# Tuning a minibinder against bacterial acyl-CoA thioesterase-1

A tyrosine is the landmark of this site on bacterial acyl-CoA thioesterase-1. It sits on a helix beside an asparagine and two prolines, offering a binder both a ring to lean on and a hydroxyl for hydrogen bonding.

Target sequence: MATAPILVVGDSLSAAHNIPVQSGWVNLLDQRLKRDMATPPAVVNASISGETTSGALTRLPGLLQKHRPGVIVIELGGNDALRGLTPAQLKGNLEKMIRLSQQAGAKVLLLGIDVPPNYGPAYRERLKAAYADLSGQYKTALVPFFLEKVALQPGLMQADGLHPTAAAQPKVLETMWPALRPLLGR

Starting 69-residue binder: SLTDEEEERMGVKPIRRKLRLIKEFFPDSSEQEVAEKWFQIALFDPPTDDPEEFRRQIRALKRRLAAQQ

Computed backbone of the complex, before any changes:
Amino acid sequence: MATAPILVVGDSLSAAHNIPVQSGWVNLLDQRLKRDMATPPAVVNASISGETTSGALTRLPGLLQKHRPGVIVIELGGNDALRGLTPAQLKGNLEKMIRLSQQAGAKVLLLGIDVPPNYGPAYRERLKAAYADLSGQYKTALVPFFLEKVALQPGLMQADGLHPTAAAQPKVLETMWPALRPLLGR
Amino acid sequence: SLTDEEEERMGVKPIRRKLRLIKEFFPDSSEQEVAEKWFQIALFDPPTDDPEEFRRQIRALKRRLAAQQ
């Protein structure tokens, strides 16, 4: 029997925005698994640039049915925050996604995001808490801020200040690897 | 419920107001493009609650983007 795939549901940060697809962290993950495992799981990248938690939630039942993943990586919330959705609305959508994924038998990794201080301390605190609360309640793996090691480093962010460069992608993968590896039995 | 409205008041309404103001200066931009412009302002400029200072920050962004073309 083939090993159950890893499903990645994210936004432009996982869709290789303005970089070669082979340089994106999802492809680097696929390469690592194929190099290091005898029977690597397939990596299915269902990420869409600009995706919100609402849009992803709508697509998720079909993705779960089609791919039947053993692990789902959820990298969402950045576009919700940028557009001013409340953290409560974002949290509710993520909660539904987690429940659907776990009911389908998948282990869940949440990749959290942060925003600049200009968004205000109340918003930032609530955003951080949304990911932490869901991880605690549903016992998911969590990376609280998956761009932490690249966001403030010169040369690791594209000119928009929003998207990491191709050179940053290995650090993005290494930041999440300790949380992802146990879900793969490693 | 009531906590959602308080959270919106304390955290999200100033963001939505700023997005609306950016759209006035960039009427042809999509919702996503406006949101990204807010992020760029937030990277380069100090926080402000003063609408006239924020308009100044938007105009500075507009000049930077025009110079890049």

That tyrosine, target Y119, initially met I15 on binder helix 1 and W38 and A42 on helix 2. Both helices also touched the target's N79 to T86 stretch, and helix 2 reached its G161/L162 loop. Below, residues numbered above 69 are the target's, and the rest are the binder's unless marked. All structures and binding effects were computed, not measured.

## Step 1: M10->L + D45->N

M10->L + D45->N improved predicted binding. On helix 1, M10 had lacked a steady partner, whereas leucine rested against target T86. Loop residue 45 kept its backbone hydrogen bond to N118, and A42 gained one to the same asparagine. Either the new packing or the removal of a negative charge may have helped. This variant became the template.

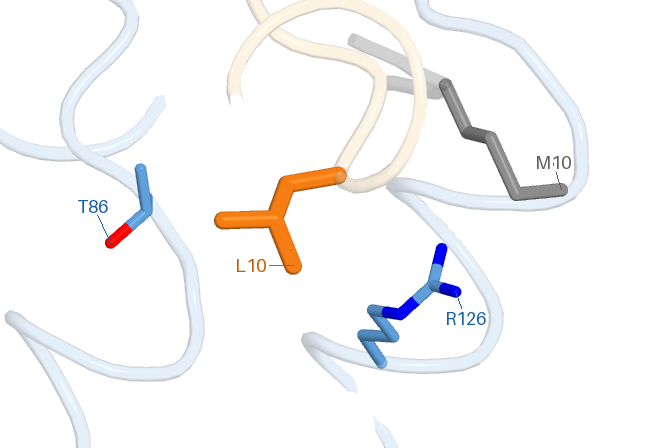
M10->L near target T86 and R126, with the old binder laid onto the new pose (old side chain gray, new one orange, target residues blue). Dashes in these pictures mark polar contacts in a single prediction; the discussion ignores those that don't recur across predictions.

## Step 2: G11->R

G11->R reduced predicted binding. This helix 1 glycine had grazed target Y119 and Y123, and arginine only brushed A122. E8 gained contacts, including a salt bridge to R126, but L10 left T86 and the template's hydrogen bond from the R9 backbone to R126 disappeared. The long side chain apparently rearranged its neighbours while contributing little itself.

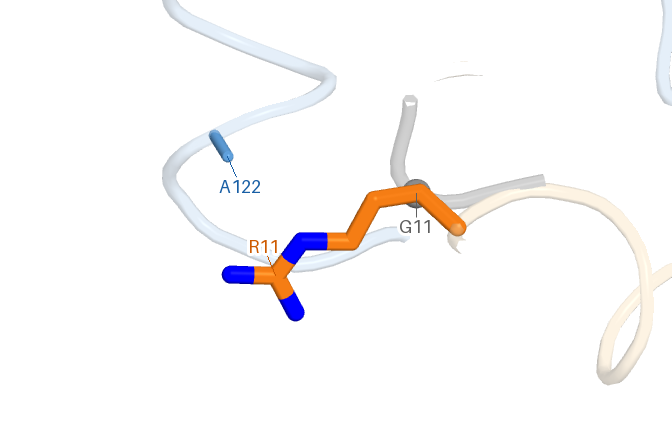
G11->R beside target A122.

## Step 3: Q40->N + P47->S

Predicted binding fell with Q40->N + P47->S. On helix 2, N40 turned a marginal contact into a hydrogen bond to the target's D160 backbone, while loop residue 47 stayed against N118. However, E36 came close to the like-charged D160, W38 lost N118, and the R9 bond went. Charge repulsion or a looser loop could be responsible.

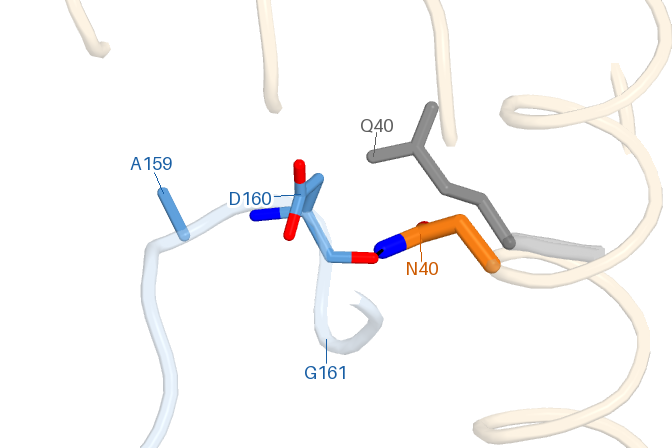
Q40->N with target A159, D160 and G161.

## Step 4: Q32->N + W38->S

Q32->N + W38->S sharply reduced predicted binding, leaving no reliable model of the complex. From helix 2, Q32 had hydrogen-bonded to target N79 and R83, while W38 had covered N118 and Y119 and hydrogen-bonded to the tyrosine. Shortening both probably sacrificed polar reach and buried surface together.

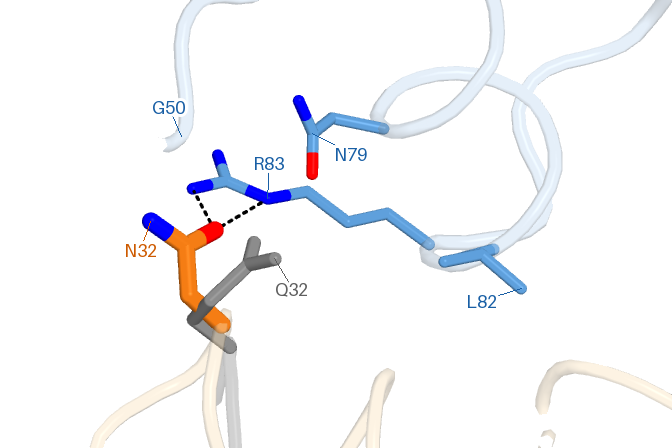
Q32->N among target G50, N79, L82 and R83.

## Step 5: A42->E + N45->S

With A42->E + N45->S, predicted binding dropped steeply, and the binder could not be placed with confidence. A42 had nestled against target P116 and N118, and both mutated residues had bonded to N118 through their backbones. Forcing a carboxylate into that snug spot is a plausible cause, though the serine may have contributed.

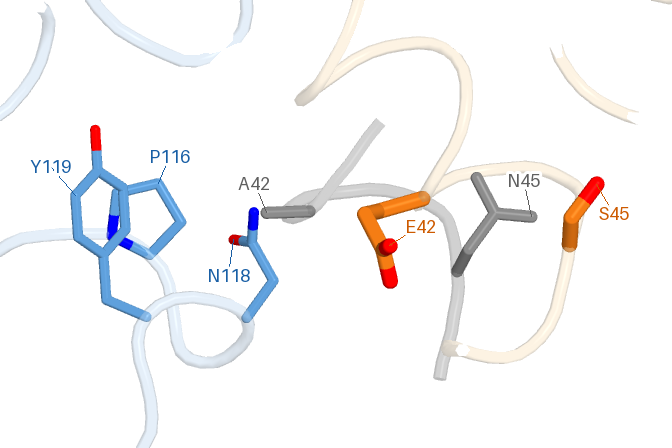
A42->E + N45->S near target P116, N118 and Y119.

## Step 6: Q32->N + A42->M

Q32->N + A42->M lowered predicted binding. The shorter amide still reached target R83 but no longer N79. Methionine lay across P116, N118 and Y119, yet lacked alanine's backbone bond to N118. E36 also lost L162, and R9 lost R126. Since N32 allowed a defined pose here, it probably did not cause the collapse in step 4 alone.

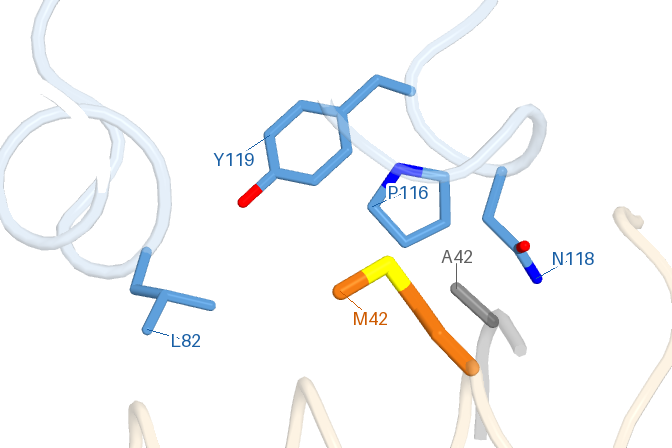
A42->M against target L82, P116, N118 and Y119.

## Step 7: A42->T

On its own, A42->T reduced predicted binding. Threonine retained the packing against target P116 and N118, but its backbone bond to N118 was missing, as was the R9 bond. Every variant with a larger residue at 42 fared worse, suggesting that alanine lets the helix backbone approach N118 closely.

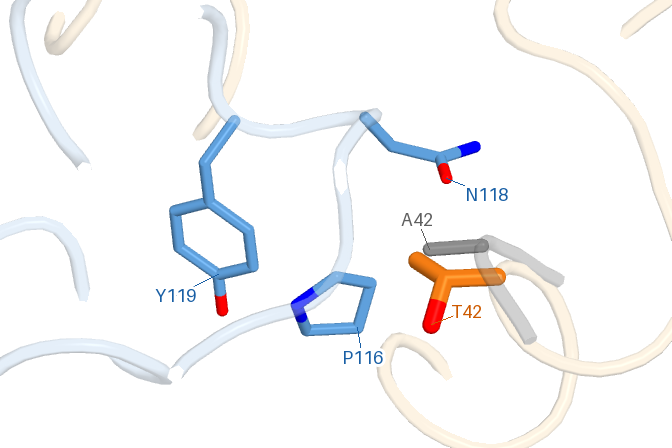
A42->T with target P116, N118 and Y119.

## Step 8: F39->Y + P46->T

Predicted binding declined after F39->Y + P46->T. On helix 2, tyrosine met the same target residues as phenylalanine (L82, P116 and L162), and loop position 46 still only skimmed N118. Elsewhere, R9 and L10 lost their contacts. A hydroxyl may suit that nonpolar patch poorly, but the local contacts do not explain the result.

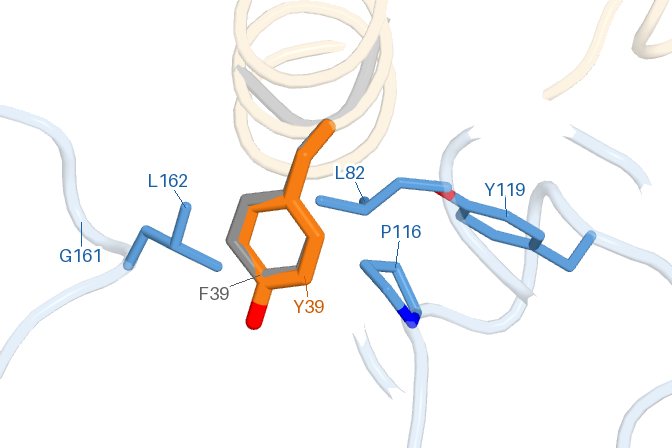
F39->Y among target L82, P116, Y119 and L162.

## Step 9: L19->V + I41->V

L19->V + I41->V greatly reduced predicted binding and gave no trustworthy pose. L19 on helix 1 had leaned on target R83, while I41 on helix 2 hardly reached N118. Valine is shorter than either and favors helices less than leucine does, so both reach and helix stability may have suffered.

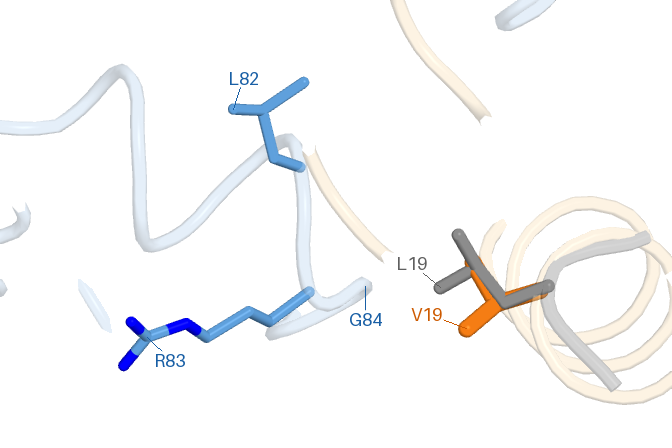
L19->V beside target L82, R83 and G84.

## Step 10: I15->W + P46->L

The pair I15->W + P46->L reduced predicted binding. Tryptophan kept isoleucine's contacts with target Y119 and Y123 and added G84, while position 46 remained peripheral. The binder shifted: F39 and Q40 gained contacts, but L10 and V12 left T86 and R9 left R126. The bulky ring may have levered helix 1 out of position.

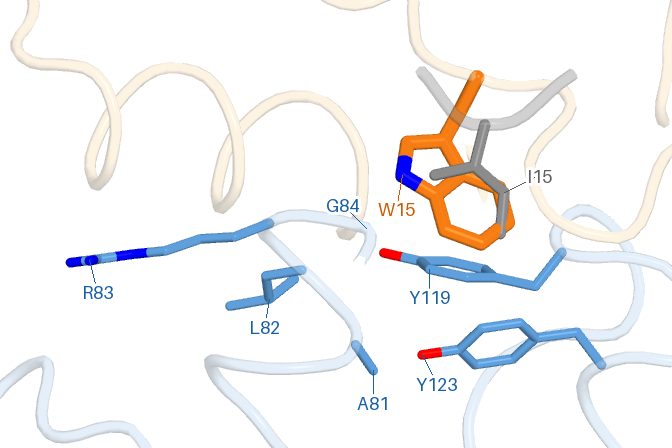
I15->W with target G84, Y119, Y123 and nearby residues.

## Step 11: W38->H + L43->V

W38->H + L43->V improved predicted binding. Histidine stayed against target Y119, giving up tryptophan's hydrogen bond to it and the contact with N118. Valine touched G161 as leucine had. Meanwhile F39 gained Y119 and Q40 gained D160, so the smaller pair may have let helix 2 settle more closely. Both mutations were carried into the new template.

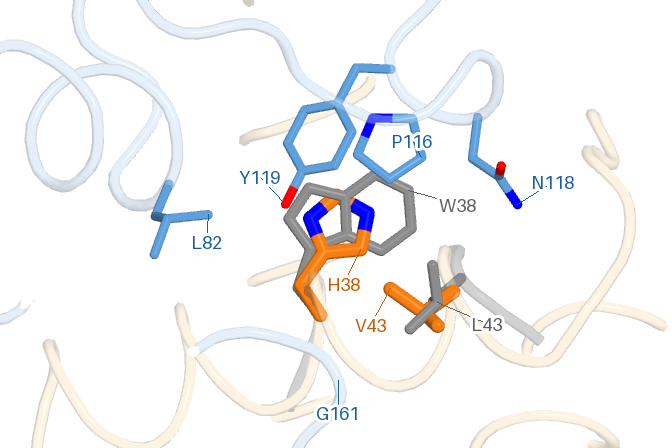
W38->H + L43->V near target P116, N118, Y119 and G161.

## Step 12: I15->M + F39->Y

Predicted binding was far lower with I15->M + F39->Y, and no dependable pose emerged. I15 had engaged target Y119 and Y123, while F39 had bridged L82, P116, Y119 and L162. Both variants containing Y39 lost ground, which casts suspicion on the hydroxyl, although neither isolated it.

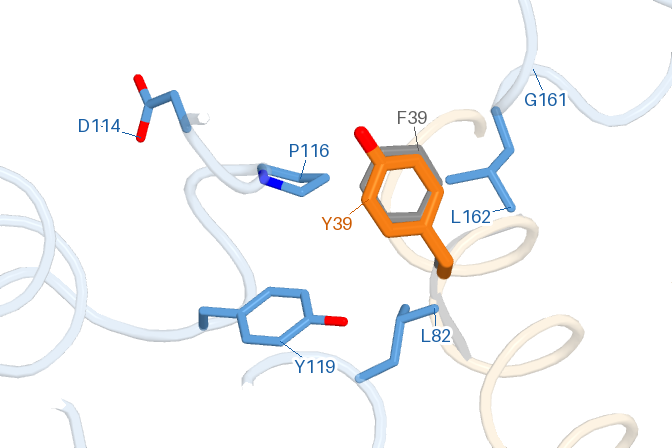
F39->Y surrounded by target L82, D114, P116, Y119 and L162.

## Step 13: G11->I

G11->I reduced predicted binding. Isoleucine made firmer contact than glycine, meeting target A122 and Y123, and E7 and Q40 gained partners too. However, A42 lost Y119. Together with step 2, this suggests that bulk at position 11 disturbs the fit elsewhere.

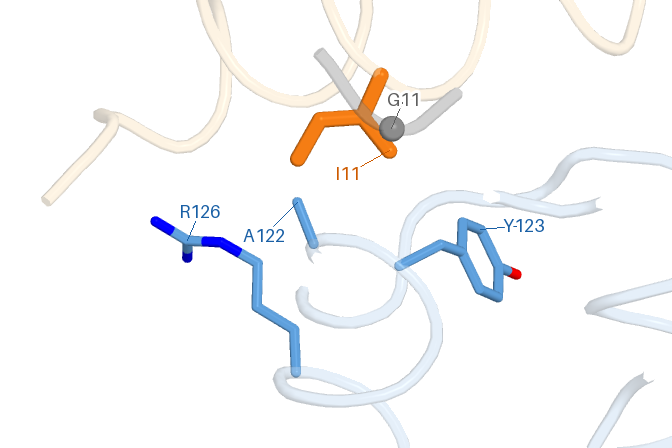
G11->I beside target A122, Y123 and R126.

## Step 14: F44->R

F44->R left predicted binding essentially unchanged. At the end of helix 2, phenylalanine had only grazed target A159 and D160, whereas arginine hydrogen-bonded to the A159 backbone. F39 gained G161 and A42 lost Y119, perhaps an even trade. The template kept F44.

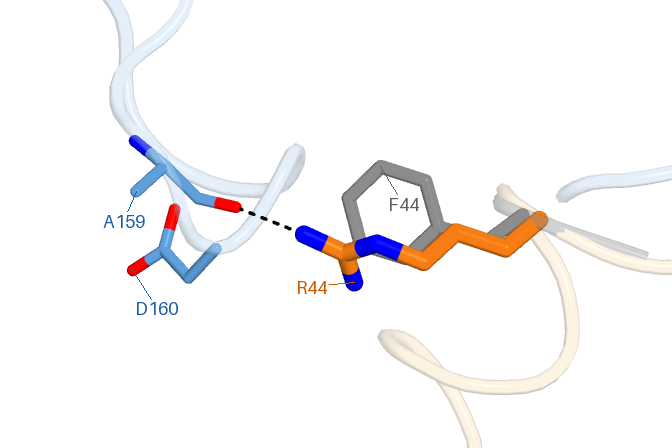
F44->R next to target A159 and D160.

## Step 15: A35->I + V43->F

A large reduction in predicted binding followed A35->I + V43->F, and the binder's placement became uncertain. A35 had fitted against target L82 and R83, and V43 against G161. Enlarging both on the binding face of helix 2 probably crowded the interface.

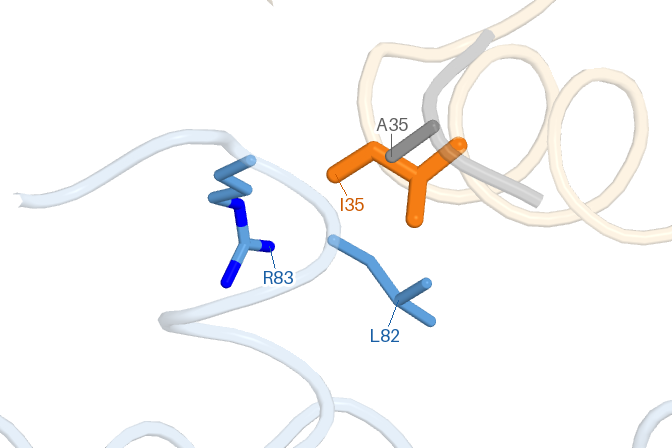
A35->I facing target L82 and R83.

## Step 16: V43->L + F44->R

V43->L + F44->R strongly reduced predicted binding, with no convincing pose. V43 had sat on target G161, with F44 at the fringe of the same loop. Leucine had been accommodated in the earlier W38 designs, and R44 alone was neutral. The contacts offer no explanation, though the tolerance for leucine may depend on its neighbours.

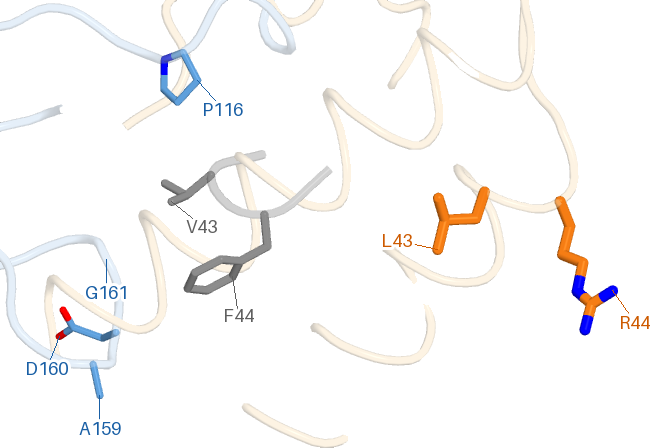
V43->L + F44->R laid onto the earlier design's pose, with target P116, A159, D160 and G161.

## Step 17: L2->F

L2->F improved predicted binding. In the binder's N-terminal loop, leucine had made no lasting contact. Phenylalanine lay against target P121, A122, E125 and R126, and its backbone hydrogen-bonded to the last two. E7 also gained Y123. The broad ring probably anchored a loose terminus on this target helix, and the mutation was kept.

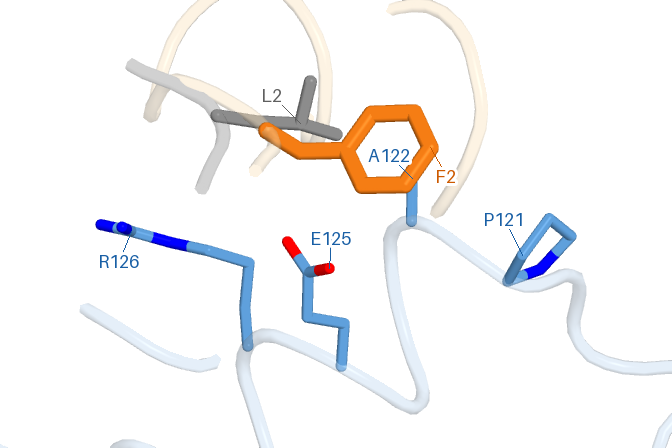
L2->F against target P121, A122, E125 and R126.

## The best design and what the target wants

The step 17 variant was the best overall. It carried L2->F + M10->L + W38->H + L43->V + D45->N, and its predicted binding was far better than the start's, with a confidently modelled interface.

Final sequence: SFTDEEEERLGVKPIRRKLRLIKEFFPDSSEQEVAEKHFQIAVFNPPTDDPEEFRRQIRALKRRLAAQQ

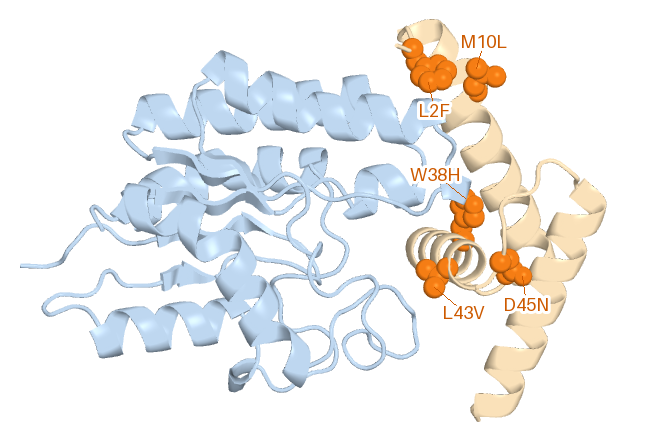
The final complex, with the target pale blue, the binder pale orange and side chains that differ from the start as orange spheres.

The predictions favored a largely nonpolar core around target Y119: I15 against it and Y123, a ring at 38 (histidine, when paired with V43), and F39 spanning L82, P116 and L162. Compact residues suited the close approaches, namely A35, A42 and V43, along with glycine at 11. At the edge, an aromatic residue at position 2 extended the interface along the target helix.

The favored polar contacts were a glutamine at 32, long enough to reach both N79 and R83, and backbone bonds from A42 and N45 to N118. V12, R16 and L19 held the target's R83 to T86 stretch, and D4 formed a salt bridge with R126.

The predictions argued against extra bulk at 11 and 42. From paired mutations only, they also cautioned against enlarging 15, 35 or 43, shortening 19 or 32, serine at 38 and tyrosine at 39. A new local contact often failed to pay when established ones were lost elsewhere.